The target was bacterial single-stranded DNA-binding protein.

Target sequence: MGFFNKVVLLGNCTRNPEVRYVPGRDLAVAKFGLAVNRKQKDKEETMFIDIVAFGKLGEICGEYLTKGSPVLVEGRLSQNVWEQEGQKRSKHEVIAENIQLVSSRRDKGGDYSSGSDGGFSSGGSGSSDDFSEDDIPF

Starting nanobody, numbered sequentially like the target: EVKLVESGGGLVQPGGSLRLSCAASGSSVRFYVMGWYRQTPGKQRDLVADITILDSIEYGDSVKGRFTISRDNTKNTVYLQMNSLKPEDTAVYYCYGLSQFLEDYWGQGTQVTVSS

Predicted structure:
């Protein structure tokens, strides 16, 4: 009875995270969009997907991410299904389990980057701001 | 579009048990933060219990150990099992859902009265 569902994405926030708190407690629910680009010769493709984060991870998203922020998201793919005006609708989201705040050393200095560090707004950041769902005290 | 309907309330003696049900339509409860709240006249709604899509559960202090929230995704229903009921548990109980679009949904409420 095993299942396996893991998604790892590096991209840029499409908007500032929207953060709500469940009434009567300090459980944050944050939602933002992620644009994931793929460039191949003369072709550029962008995939968009919503990210949902709970609790402390959600608070961190709301505090540190803004539109355009580079971010690495690890999580699971979830398909939401709902009914609107008698029709079934569906949408895929990533439920975040770990977020890495990708900090470009070039944000301060403009285009002085060596390239590799800022090549994809530095997916190799992995350093100071690695947060995960396992770090959330629920 | 989304509709939450509570059932299972009623009159019960102190020390008794009730199970509340919240049947959802228009969306799947597995994608919502679901919860139960209660309200007595003249007071704000208080958290009784909630459950996130990650199955993280929180209980209000006064019901911890006596009440249990659960979710049955195959029946699209959320339950509140209430044991060892006390007169102070008398209230209108509301089902709550927070959608994937961060929209709140509330049921109509069901009365629970604990009295001899």
């Amino acid at each position: 009875m095993g299942f396996f569902n893991k998604v790892v994405l590096l991209g840029n926030c499409t908007r500032n995270p929207e953060v709500r708190y469940v009434p009567g407690r300090d459980l944050a629910v944050a939602k933002f969009g992620l644009a994931v680009n793929r460039k191949q010769k003369d072709k550029e493709e962008t995939m968009f997907i919503d990210i949902v984060a709970f609790g402390k991870l959600g608070e961190i998203c709301g505090e540190y991410l803004t539109k355009g922020s580079p971010v690495l998201v690890e999580g699971r793919l979830s398909q939401n299904v709902w009914e609107q005006e008698g029709q079934k609708r569906s949408k895929h989201e990533v439920i975040a389990e770990n977020i890495q705040l990708v900090s470009s050393r070039r944000d301060k200095g403009g285009d002085y980057s060596s390239g590799s560090d800022g090549g994809f707004s530095s997916g190799g950041s992995g350093s100071s701001d690695d947060f995960s769902e396992d770090d959330i005290p629920f | 579009e989304v509709k939450l309907v509570e059932s299972g309330g009623g009159l019960v003696q102190p020390g008794g048990s009730l199970r509340l049900s919240c049947a959802a339509s228009g969306s799947s409860v597995r994608f919502y933060v679901m919860g139960w709240y209660r309200q007595t006249p003249g007071k704000q709604r208080d958290l009784v219990a909630d459950i996130t899509i990650l199955d993280s559960i929180e209980y209000g202090d006064s019901v911890k150990g006596r009440f249990t929230i659960s979710r049955d995704n195959t029946k699209n229903t959320v339950y509140l099992q209430m044991n060892s009921l006390k007169p102070e548990d008398t209230a209108v109980y509301y089902c709550y859902g927070l959608s994937q679009f961060l929209e709140d949904y509330w049921g109509q409420g069901t009365q629970v009265t604990v009295s001899s």

All structures and binding effects here, however plausible, were computed rather than measured.

The first mutant had phenylalanine in place of binder Leu54, in CDR2. The starting design had no reliable pose, so the leucine's contacts were unknown. When the edit was modeled, the complex was destabilized. The mutant could not be placed reliably either, leaving the loss unexplained.

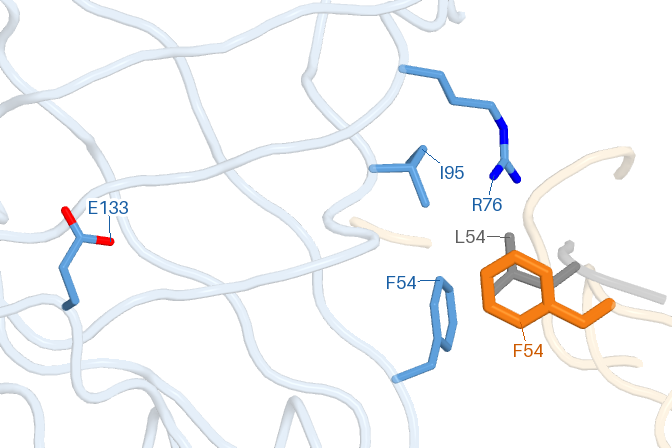
Phenylalanine (orange) in place of binder Leu54 (gray), with target Phe54, Arg76, Ile95 and Glu133 (blue). Only one of the repeated predictions is pictured each time, with dashes for its possible hydrogen bonds; the description keeps to bonds found in a majority of the models.

Next came isoleucine in place of Tyr96, in CDR3 of the same unplaced parent. Due to this edit, the predicted interaction was undermined. The pose stayed uncertain and offered no reason.

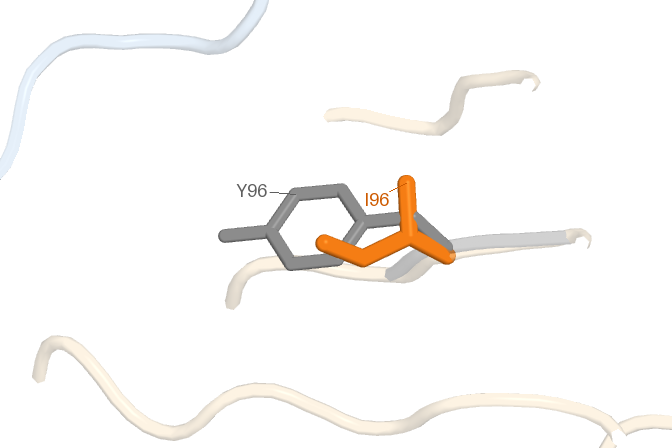
Isoleucine in place of Tyr96, with the parent laid onto the mutant's pose and no target residue near enough to draw.

Asparagine went in place of Asp50, a CDR2 residue whose partners were likewise unknown. Per the model, this probably boosted affinity, and the mutant became the parent. A pose emerged in which Asn50 grazed target Val22 and Leu27, though such light contact did not explain the gain.

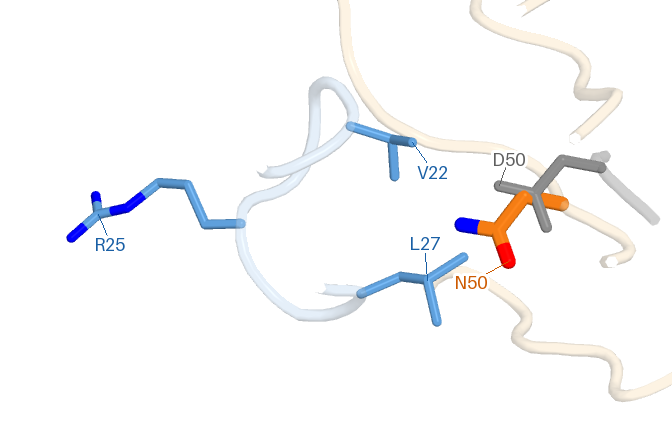
Asparagine in place of Asp50, with target Val22, Arg25 and Leu27.

Aspartate was tried in place of Glu58, which lay in CDR2 against the similarly charged target Asp26. When this was modeled, the complex was essentially unaffected, and the parent was kept. Asp58 left Asp26 and only brushed target Arg25, so any relief from repulsion may have been offset by lost packing.

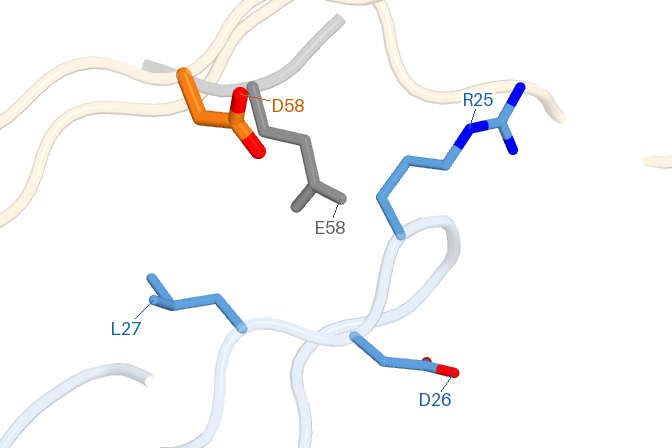
Aspartate in place of Glu58, with target Arg25, Asp26 and Leu27.

A double mutant combined isoleucine in place of Leu54 with aspartate in place of Glu58. The leucine had rested on target Arg76 and Ile95, and the glutamate on Asp26. The predicted interaction was largely undisturbed, and neither edit was retained. Ile54 kept the same partners, as suited a similar hydrophobic side chain. Asp58 formed a salt bridge with target Arg25, without evident benefit to the pair.

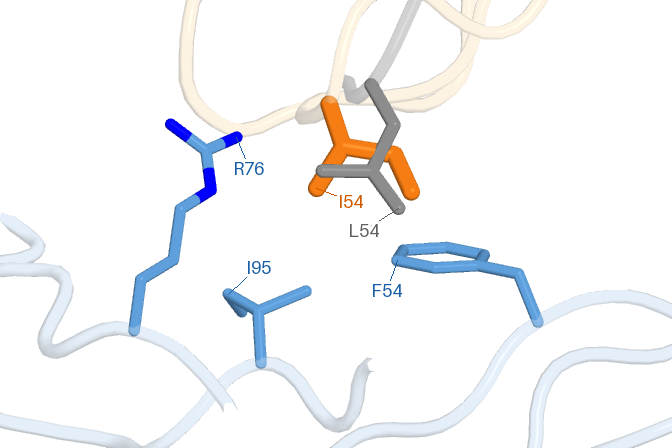
Isoleucine in place of binder Leu54, with target Phe54, Arg76 and Ile95.

In CDR1, threonine went in place of Ser28, which had no lasting contact with the target. Per the model, affinity probably rose greatly, and this became the parent. Thr28 hydrogen-bonded to the backbone of target Glu83. Nearby, binder Arg30 gained hydrogen bonds to target Ser78 and Asn80, and binder Tyr32 to target Lys31, while binder Phe31 came away from target Gln79 and Asn80. Serine also has a hydroxyl, so threonine's branched shape may have been what settled the loop against the target's strands.

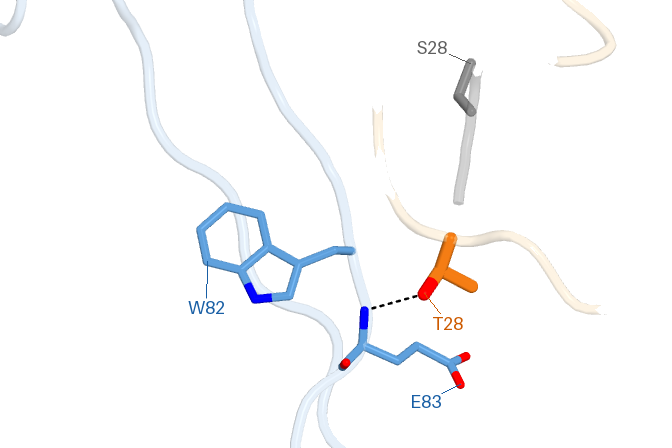
Threonine in place of Ser28, with target Trp82 and Glu83 and the parent laid onto the mutant's pose.

The next mutant carried aspartate in place of Asn50, a reversion, and histidine in place of Gln100, in CDR3. Asn50 had skimmed target Val22 and Leu27. Gln100 had packed against and hydrogen-bonded to target Asn80, with its backbone bonded to Lys31. When both edits were modeled, the complex was stabilized, and both were carried forward.

Asp50 lay against target Arg25 in a salt bridge. His100 lost the hydrogen bond to Asn80 but kept the other contacts and added target Trp82. Binder Thr28 gained a backbone-to-backbone bond with target Glu83, and binder Tyr32 reached target Val29, while binder Val33 and Tyr96 left target Leu27 and Val22, respectively. Charge pairing and ring packing could each have helped, but neither edit was isolated. Aspartate's worth at position 50 perhaps depended on the pose adopted with Thr28.

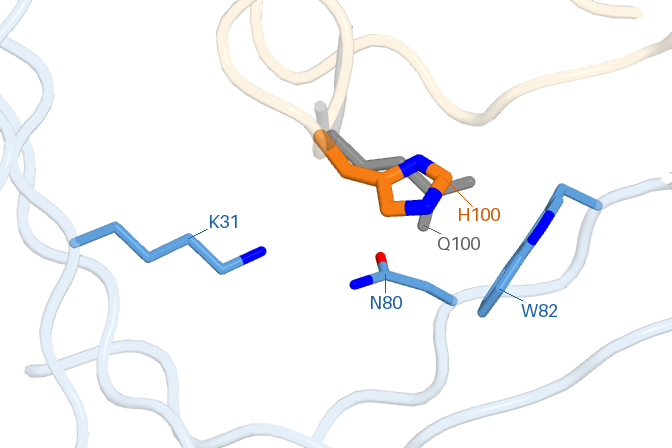
Histidine in place of Gln100, with target Lys31, Asn80 and Trp82.

Proline was put in place of Tyr32, a CDR1 residue that covered target Val29, Val52, Phe54 and Glu93 and hydrogen-bonded to Lys31 and Glu93. Due to this edit, the computed interaction was severely undermined, and the parent stood. Pro32 retained only target Phe54. Although binder Val29 picked up target Asn80, binder Thr28 and Arg30 lost their bonds to the target backbone. Proline probably both uncovered a largely hydrophobic patch and distorted the loop.

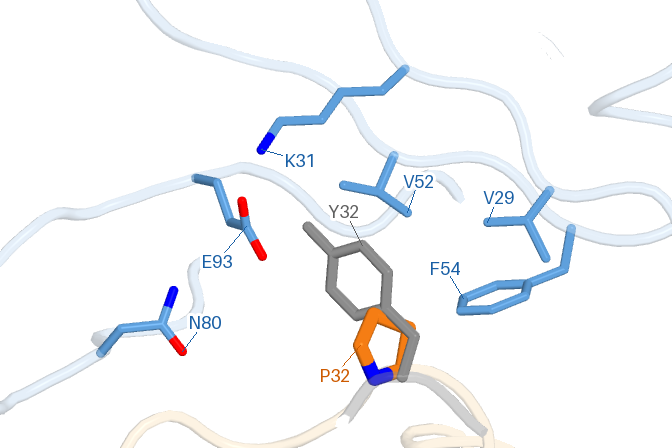
Proline in place of Tyr32, with target Val29, Lys31, Val52, Phe54, Asn80 and Glu93.

Tyrosine went in place of binder Leu54, which by then sat against target Phe54 and Ile95. Per the model, this probably lowered affinity, and it was dropped. Tyr54 kept those partners and added target Arg76, but the hydroxyl of binder Thr28 lost its bond to target Glu83. Together with the earlier phenylalanine, this suggested that an aromatic ring was too bulky here.

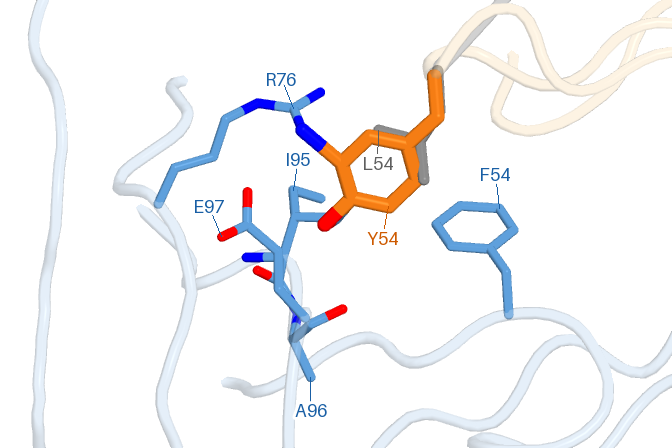
Tyrosine in place of binder Leu54, with target Phe54, Arg76, Ile95, Ala96 and Glu97.

Aspartate was tried in place of Ser27, in CDR1, which only just reached target Glu83. When it was modeled, the complex was about as stable as before, and the parent remained. Asp27 leaned on target Glu83 and Gln84 and hydrogen-bonded to the Glu85 backbone. Placing a negative charge near glutamates may have canceled the benefit.

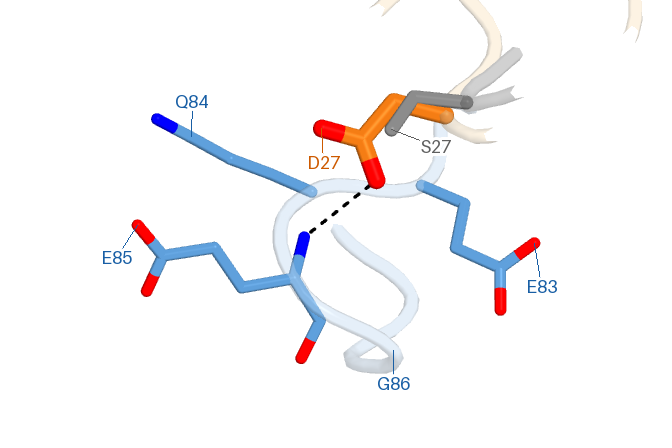
Aspartate in place of Ser27, with target Glu83, Gln84, Glu85 and Gly86.

Valine followed in place of Tyr96, which lay on target Pro23. Due to the edit, the predicted interaction was weakened, and it was set aside. Val96 made no persistent contact, and the binder's Thr28 hydroxyl bond was lost. Valine, perhaps like isoleucine earlier, seemed too short to replace a ring against proline.

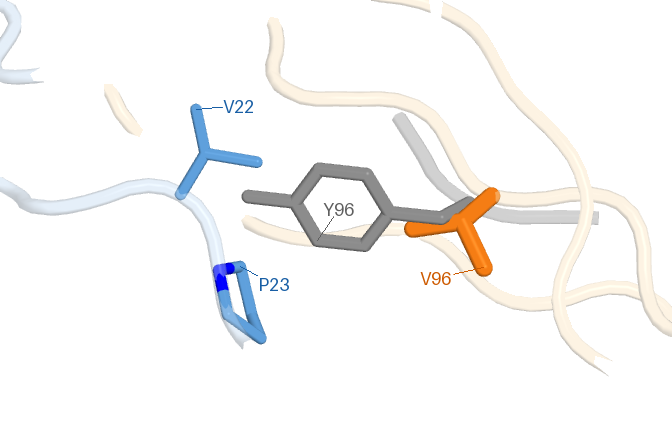
Valine in place of Tyr96, with target Val22 and Pro23.

In CDR3, methionine went in place of Leu102, which contacted target Glu18 and Arg20 and bonded to Arg20 through its backbone. Per the model, affinity probably changed little, and leucine stayed. Met102 preserved these contacts and extended to target Val29, Ala30 and Lys31, while the binder's Thr28 hydroxyl bond disappeared. The extra packing may have balanced that loss.

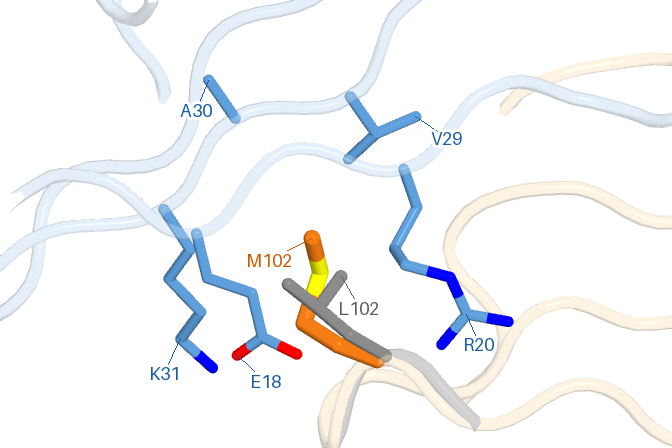
Methionine in place of Leu102, with target Glu18, Arg20, Val29, Ala30 and Lys31.

Another mutant had glutamate in place of Tyr96, the neighbor of target Pro23. When this was modeled, the complex was destabilized, so tyrosine was kept. Glu96 still touched Pro23 and binder Leu98 gained target Arg20, but the Thr28 hydroxyl bond was again absent. A flexible, charged side chain was likely a poorer partner for proline than an aromatic face.

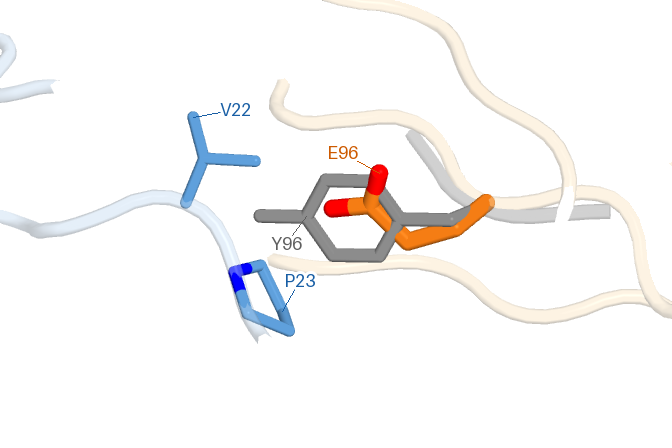
Glutamate in place of Tyr96, with target Val22 and Pro23.

Threonine was put in place of Val33, a CDR1 residue resting on target Val22. Due to this edit, the predicted interaction was sharply undermined, and the parent was retained. No reliable pose remained. Since the two side chains are similar in shape, a hydroxyl at a hydrophobic contact was a plausible cause.

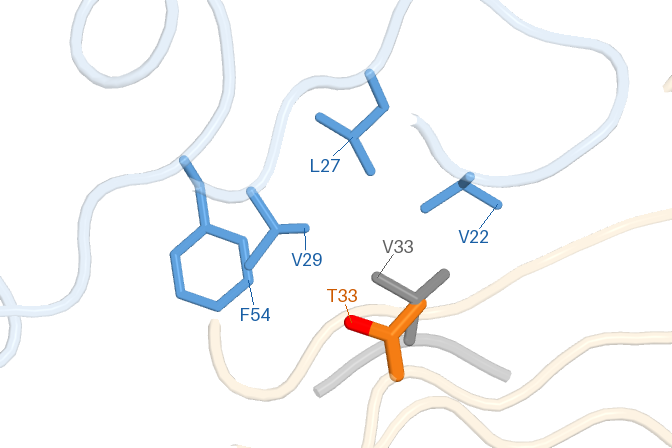
Threonine in place of Val33, with target Val22, Leu27, Val29 and Phe54.

Isoleucine went in place of binder Val29, which made glancing contact with target Trp82 from CDR1. Per the model, affinity probably fell steeply, and the edit was discarded. The mutant could not be placed with confidence. Valine's slight contact did not explain this, though a larger residue might have disturbed the loop's own packing.

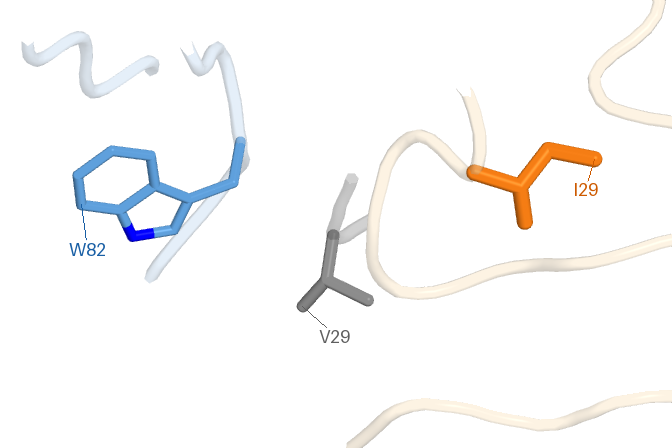
Isoleucine in place of binder Val29, with target Trp82 and the mutant laid onto the parent's pose.

The best design differed from the start by threonine in place of Ser28 and histidine in place of Gln100. It had a confident interface and was predicted to bind far better.

Its sequence: EVKLVESGGGLVQPGGSLRLSCAASGSTVRFYVMGWYRQTPGKQRDLVADITILDSIEYGDSVKGRFTISRDNTKNTVYLQMNSLKPEDTAVYYCYGLSHFLEDYWGQGTQVTVSS

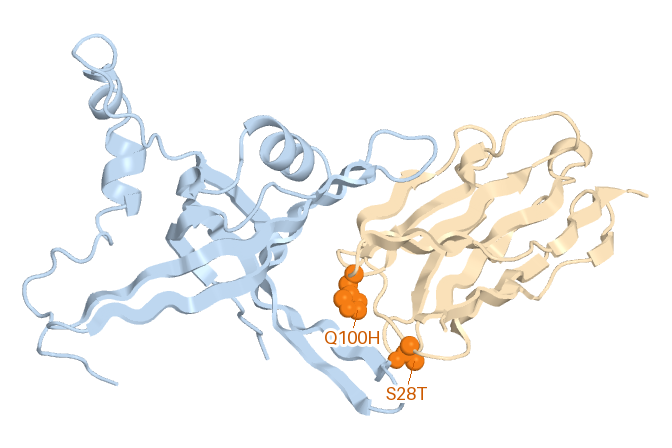
The final complex, with the target pale blue, the binder pale orange and the side chains that differ from the start as orange spheres.

Overall, the predictions favored a binder whose CDR1 fitted closely against the target's strands. Thr28 bonded to the target's Glu83 backbone, Arg30 to the stretch from target Ser78 to Asn80, and Tyr32 supplied a ring for the patch around target Phe54 along with hydrogen bonds to Lys31 and Glu93. Valine was preferred at binder positions 29 and 33, an aliphatic side chain at 54, and tyrosine at 96 against target Pro23. Binder Asp50 and His100 were favored as a pair, the first joining binder Glu58 at target Arg25 and the second joining binder Phe101 at target Trp82. Position 102 accepted leucine or methionine beside target Arg20.

The predictions argued against proline at binder position 32, polarity at 33, added bulk at 29, aromatic rings at 54 and removal of the ring at 96. Extra contacts alone, as at 27 and 102, brought no expected gain.